User: The target is an archaeal PRC-barrel domain-containing protein, possibly just one domain of it.

Target sequence: MSAVNPTVFHMLERLVGKRVLAVINRDFGYEGLLAVVSHEPPGVWLTESEAVILRSTVVSPIPQIVNREPKGDIFLHLDAIQRLESVSEGKPSARR

Starting minibinder: MRILEDVEIINGDKRLARKALRKYRRLAYRIAEMFRGSKTLKLTVAFDGVLFDVEIDIIPISDDDELWIITIRRI

Co-folded model of the target and the binder:
């Protein structure tokens, strides 16, 4: 019913192929590879994804991931996403 | 459920577009299953550094059969 701002889709399209953190609320999100941006239905598919628990403290206000649970492929409707951001270049090395 | 596909490639390298469709077909099926009753899916995907718009029009033929008209356009 409600229309999604076209600018949101343009921003999301620039992130296709990159790992992202989709924040659902202050305590919870999904991190994964942004594989598909869906305009109808409005949402995103993440692959190689993990559900993550986020925790911040007075001393460390930047949220830290305190738990991860593999979810594989997951579709997230845009209405469920509070914000979405790319994961920094400090990603795990291929030498794991 | 039986799905019959009719694929139309609007522009760009047809071989590349078919490869992109092959990679993302499974996800398209999962989206359609998750959102039963949808008449159209509109997706943007990346393959080999190229973005594609994939539009899928879903036409019920019978209780057990659907026709998917898949239009692929390079952005």
């Amino acid at each position: 019913m409600s229309a999604v701002n076209p600018t949101v889709f343009h921003m999301l399209e620039r992130l296709v192929g990159k790992r992202v953190l989709a924040v659902i609320n202050r305590d919870f999100g999904y991190e994964g590879l942004l594989a598909v941006v869906s305009h109808e239905p409005p949402g995103v598919w993440l692959t190689e994804s993990e559900a993550v628990i986020l925790r911040s403290t007075v001393v460390s206000p930047i949220p830290q991931i305190v738990n991860r649970e593999p979810k594989g492929d997951i579709f997230l409707h845009l209405d469920a996403i509070q914000r979405l951001e790319s994961v920094s270049e400090g990603k795990p090395s291929a030498r794991r | 459920m039986r799905i019959l596909e009719d694929v139309e490639i609007i522009n760009g390298d047809k071989r590349l577009a078919r490869k992109a469709l092959r990679k993302y077909r499974r996800l398209a099926y999962r989206i359609a299953e998750m959102f039963r009753g949808s008449k159209t899916l509109k997706l943007t995907v990346a393959f080999d550094g190229v973005l594609f718009d994939v539009e899928i029009d879903i036409i019920p033929i019978s209780d057990d059969d659907e026709l998917w008209i898949i239009t692929i356009r390079r952005i």

Reply: All structures and binding outcomes here are computed predictions, not experimental measurements.

User: Is the binder likely to gain or lose affinity with Phe35Leu+Leu51Ile?

Reply: It is predicted to lose affinity. The binder's loop residue Phe35 rests against target Pro41 and Phe75, and its strand residue Leu51 against target Val16. The mutant cannot be placed reliably on the target. Losing the aromatic ring or changing the branching could each spoil a fit.

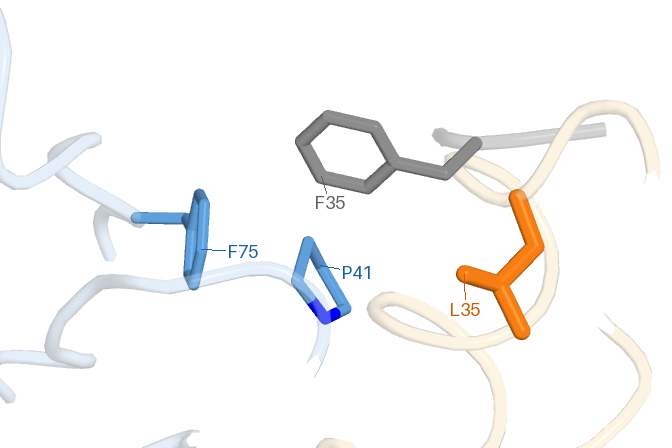
Phe35Leu beside target Pro41 and Phe75, with the old side chain gray, the new one orange and target residues blue. Only one of the repeated predictions is pictured each time, with dashes for its possible hydrogen bonds; the text counts only contacts that most of the models share.

User: How would Thr44Asp change the interaction?

Reply: It is expected to weaken it. On the binder's second strand, Thr44 hydrogen-bonds to target Glu13 and His39 and pairs its backbone with target Val37. With aspartate, the binding mode becomes uncertain, perhaps because a negative charge now faces Glu13.

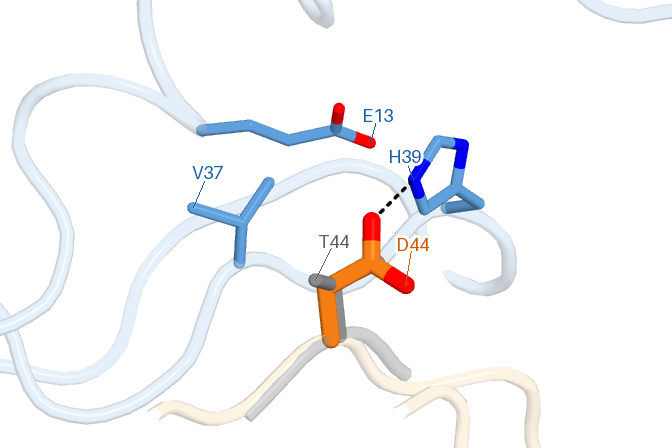
Thr44Asp with target Glu13, Val37 and His39.

User: Imagine Thr44Ile instead. How would affinity compare?

Reply: Predicted affinity is lower than the parent sequence's, again without a dependable pose. Isoleucine keeps threonine's branching but lacks its hydroxyl. Together, the two substitutions suggest that this spot suits a small, neutral hydrogen-bonding group.

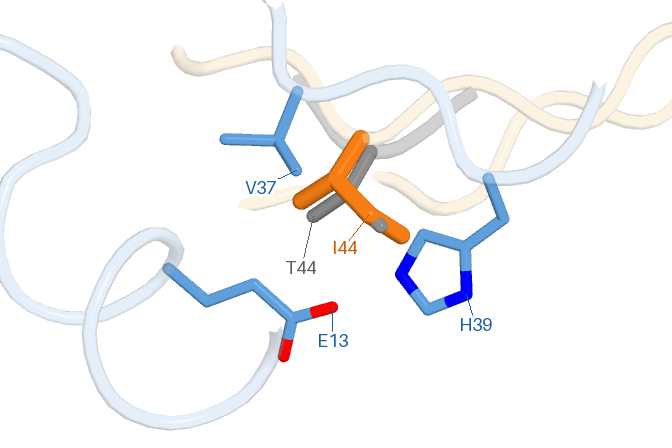
Thr44Ile with target Glu13, Val37 and His39.

User: Which binds more tightly, Met34Gln or the parent sequence?

Reply: Neither, as modelled. Met34, on the binder's first helix, lies against target Trp45 and Phe75, while glutamine only grazes them. That close contact seems dispensable, but Met34 stays.

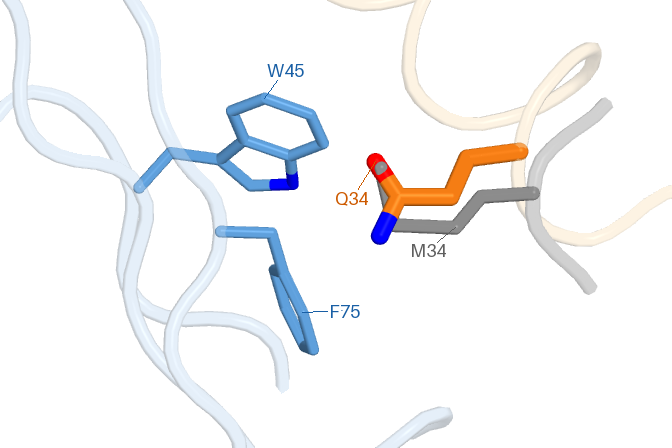
Met34Gln with target Trp45 and Phe75.

User: Could Lys42Glu+Leu43Phe cost the binder some grip?

Reply: Yes, the predicted grip loosens, and no clear pose emerges. On the binder's second strand, Lys42 forms backbone hydrogen bonds with target His39 and Glu40 and leans on Glu40, while Leu43 meets target Val36 and Ser38. Charge repulsion, crowding by the ring, or both could be responsible.

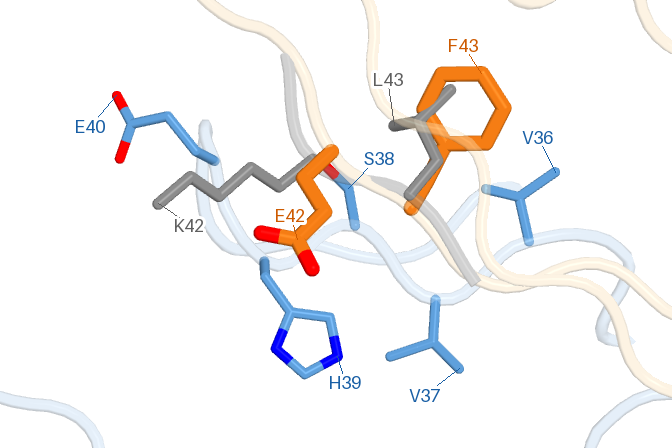
Lys42Glu+Leu43Phe with target Val36 through Glu40.

User: Would Leu43Tyr disrupt binding?

Reply: Yes, severely, according to the prediction. Leucine's fit against target Val36 and Ser38 gives way to an unresolved pose. A bulky ring probably has too little room beside the paired strands.

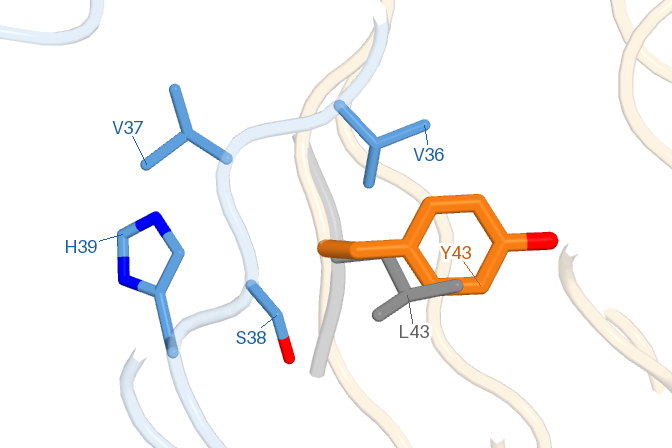
Leu43Tyr with target Val36 through His39.

User: Is Phe35Tyr+Leu67Phe likely to gain or lose affinity?

Reply: Likely neither; predicted affinity holds. Tyr35 keeps the contacts with target Pro41 and Phe75 and adds His77, while position 67, on the binder's fourth strand, has no lasting target contact either way. Binder Leu27 gains a backbone hydrogen bond to target Trp45, and binder Ile31 reaches target Phe75. These extras bring no clear benefit, so the parent sequence stays.

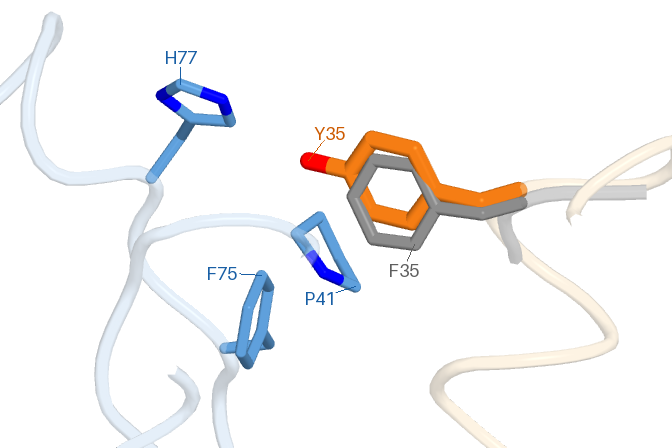
Phe35Tyr with target Pro41, Phe75 and His77.

User: What would Leu27Met+Leu41Lys do to the interaction?

Reply: It should weaken it, leaving no trustworthy modelled pose. The binder's helical Leu27 only brushes target Ala35, Val36, Trp45, Thr47 and Asp73, and its strand residue Leu41 skims target Glu40 and Pro41. Such light contacts don't explain the loss.

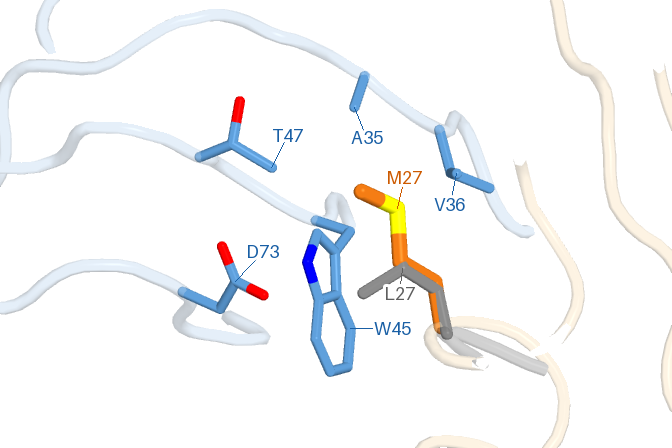
Leu27Met with target Ala35, Val36, Trp45, Thr47 and Asp73.

User: With only Leu41Glu, how would affinity compare?

Reply: Computed affinity is lower, and the binder's placement is uncertain. Leu41 hardly meets target Glu40 and Pro41, yet both mutants with a charge here fare worse. It may support the binder's own fold, although the lysine came with a second mutation.

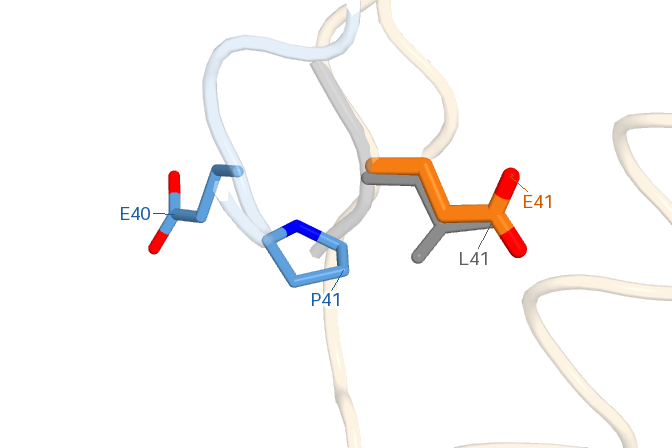
Leu41Glu with target Glu40 and Pro41.

User: Which binds more tightly, Ile75Asn or the parent sequence?

Reply: Ile75Asn, by a wide predicted margin. At the binder's C-terminus, isoleucine makes no steady target contact, whereas asparagine hydrogen-bonds to target Glu13, plausibly anchoring that end with its amide. Binder Leu27 also gains a backbone hydrogen bond to target Trp45, and binder Ile31 and Phe35 reach target Phe75 and His77, respectively. Binder Ala46 lets go of target Val16. This mutant becomes the parent sequence.

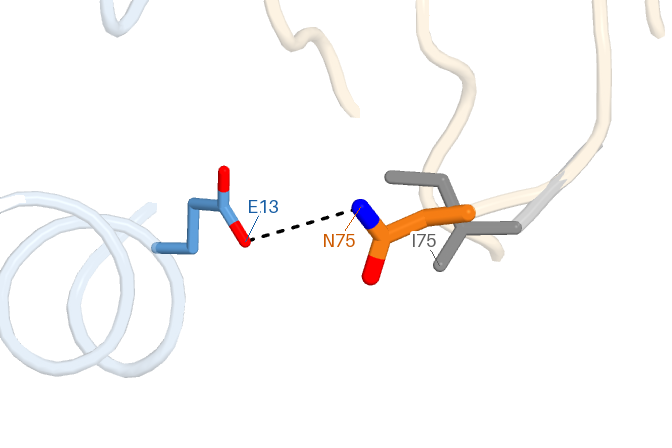
Ile75Asn with target Glu13.

User: Could Phe35Tyr+Lys42Val cost some grip?

Reply: Yes, the modelled grip slackens. Tyr35 keeps target Pro41 and Phe75 but loses His77. Val42 retains the backbone bonds to target His39 and Glu40 and now rests against both. This pair alone can't show which mutation is responsible.

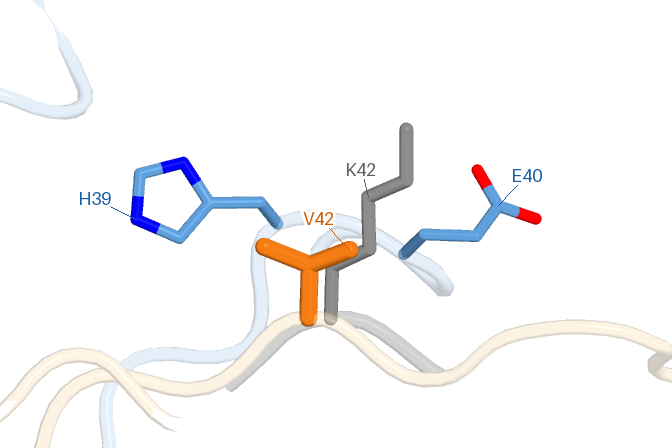
Lys42Val with target His39 and Glu40.

User: Would Lys42Val by itself disrupt binding?

Reply: Yes, predicted binding is weaker, so the previous loss needn't involve tyrosine. The backbone pairing survives and valine adds contact with target His39, so the contacts offer no clear explanation. Lysine's positive charge near target Glu40 may help in this parent sequence.

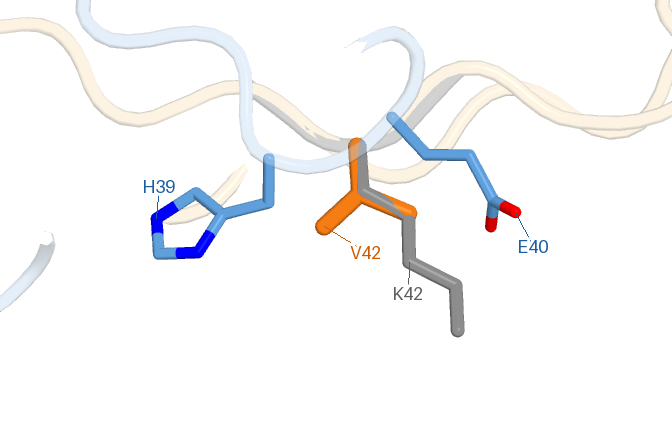
Lys42Val alone, with target His39 and Glu40.

User: Is Pro60Arg likely to gain or lose affinity?

Reply: It is expected to lose affinity. Neither residue at this third-strand position contacts the target steadily, but binder Leu27 loses its backbone hydrogen bond to target Trp45. The effect is presumably indirect, perhaps through the binder's shape.

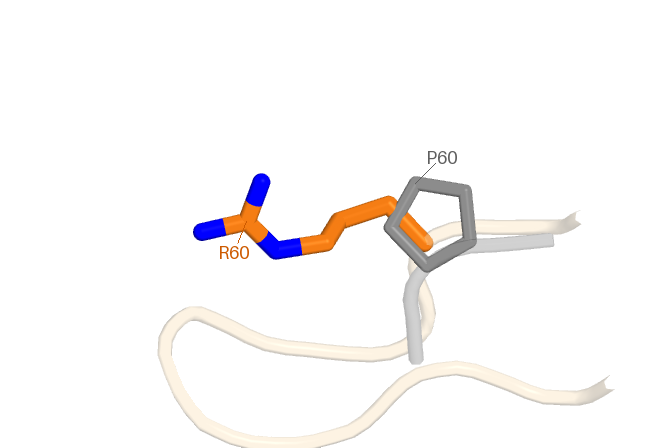
Pro60Arg, with no target residue near enough to draw.

User: How would Tyr24Asn+Leu27Lys change the interaction?

Reply: It is predicted to strengthen it greatly, making this the new parent sequence. On the binder's first helix, Tyr24 covers target Ala35 and Val36, while Asn24 touches only Val36. Lys27 lies against target Ala35 and Trp45, giving up leucine's contact with target Asp73 and its backbone bond to Trp45. Binder Arg30 also loses its salt bridge to Asp73. The smaller residue and lysine's flexible chain may let the helix settle better, but the contacts don't clearly explain the gain, and neither mutation can be credited alone.

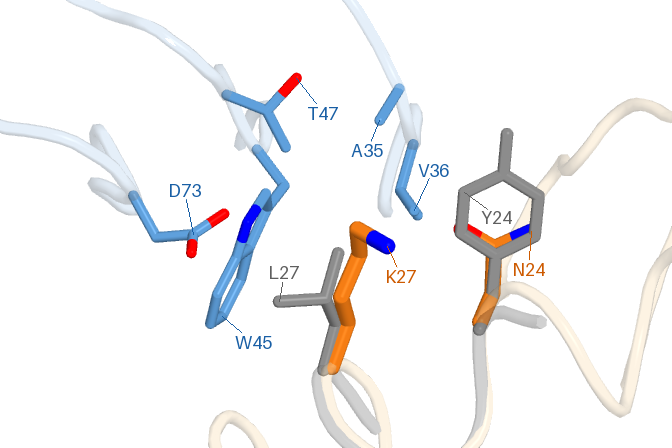
Tyr24Asn+Leu27Lys with target Ala35, Val36, Trp45, Thr47 and Asp73.

User: Suppose the only difference is Thr40His. How would affinity compare?

Reply: Predicted affinity is roughly unchanged. Both residues at this second-strand position just graze target Glu40, so little seems at stake. Thr40 stays.

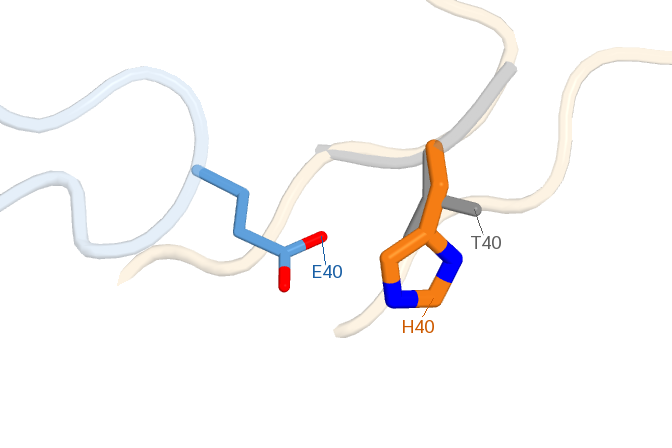
Thr40His with target Glu40.

User: Which binds more tightly, Leu4Arg+Lys42Val or the parent sequence?

Reply: They look equivalent in the prediction, so neither mutation is kept. Position 4, on the binder's first strand, makes no steady target contact before or after. Val42 again preserves the backbone bonds to target His39 and Glu40 and adds contact with His39. Its earlier cost doesn't show, which could reflect either Arg4 or the altered helix.

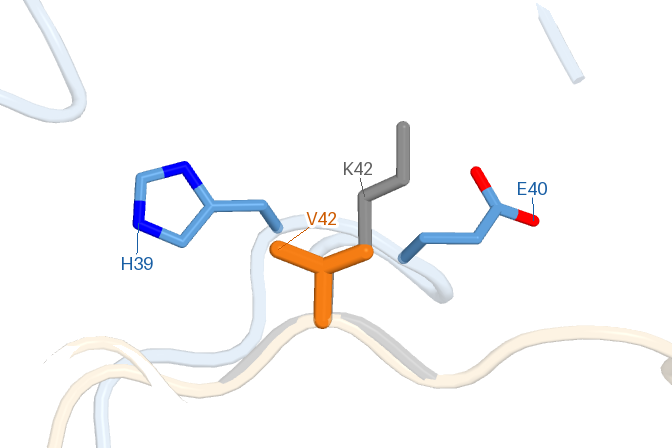
Lys42Val with target His39 and Glu40.

User: Which design is best overall, and what does this target want?

Reply: The best carries Tyr24Asn+Leu27Lys+Ile75Asn, with a confidently modelled interface and much better predicted binding than the start.

Final sequence: MRILEDVEIINGDKRLARKALRKNRRKAYRIAEMFRGSKTLKLTVAFDGVLFDVEIDIIPISDDDELWIITIRRN

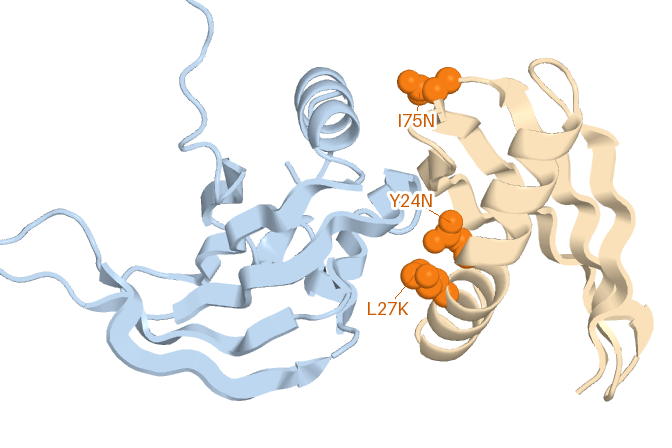
The final complex, with the target pale blue, the binder pale orange and side chains that differ from the start as orange spheres.

The predictions favor a binder strand that pairs with target Val37, His39 and Glu40. Along it, they prefer leucine at 41, leucine rather than a ring at 43, and threonine at 44, with lysine the safest choice at 42. Target Glu13 appears to suit neutral hydrogen-bond donors, namely binder Thr44 and Asn75.

On the helix side, they favor Asn24 and Lys27 together against target Ala35, Val36 and Trp45. Binder Ile31 and an aromatic residue at 35 cover the hydrophobic patch around target Pro41 and Phe75, while position 34 tolerates glutamine. The predictions argue against charges at binder position 41, aromatic bulk at 43, aspartate or isoleucine at 44, and arginine in place of Pro60.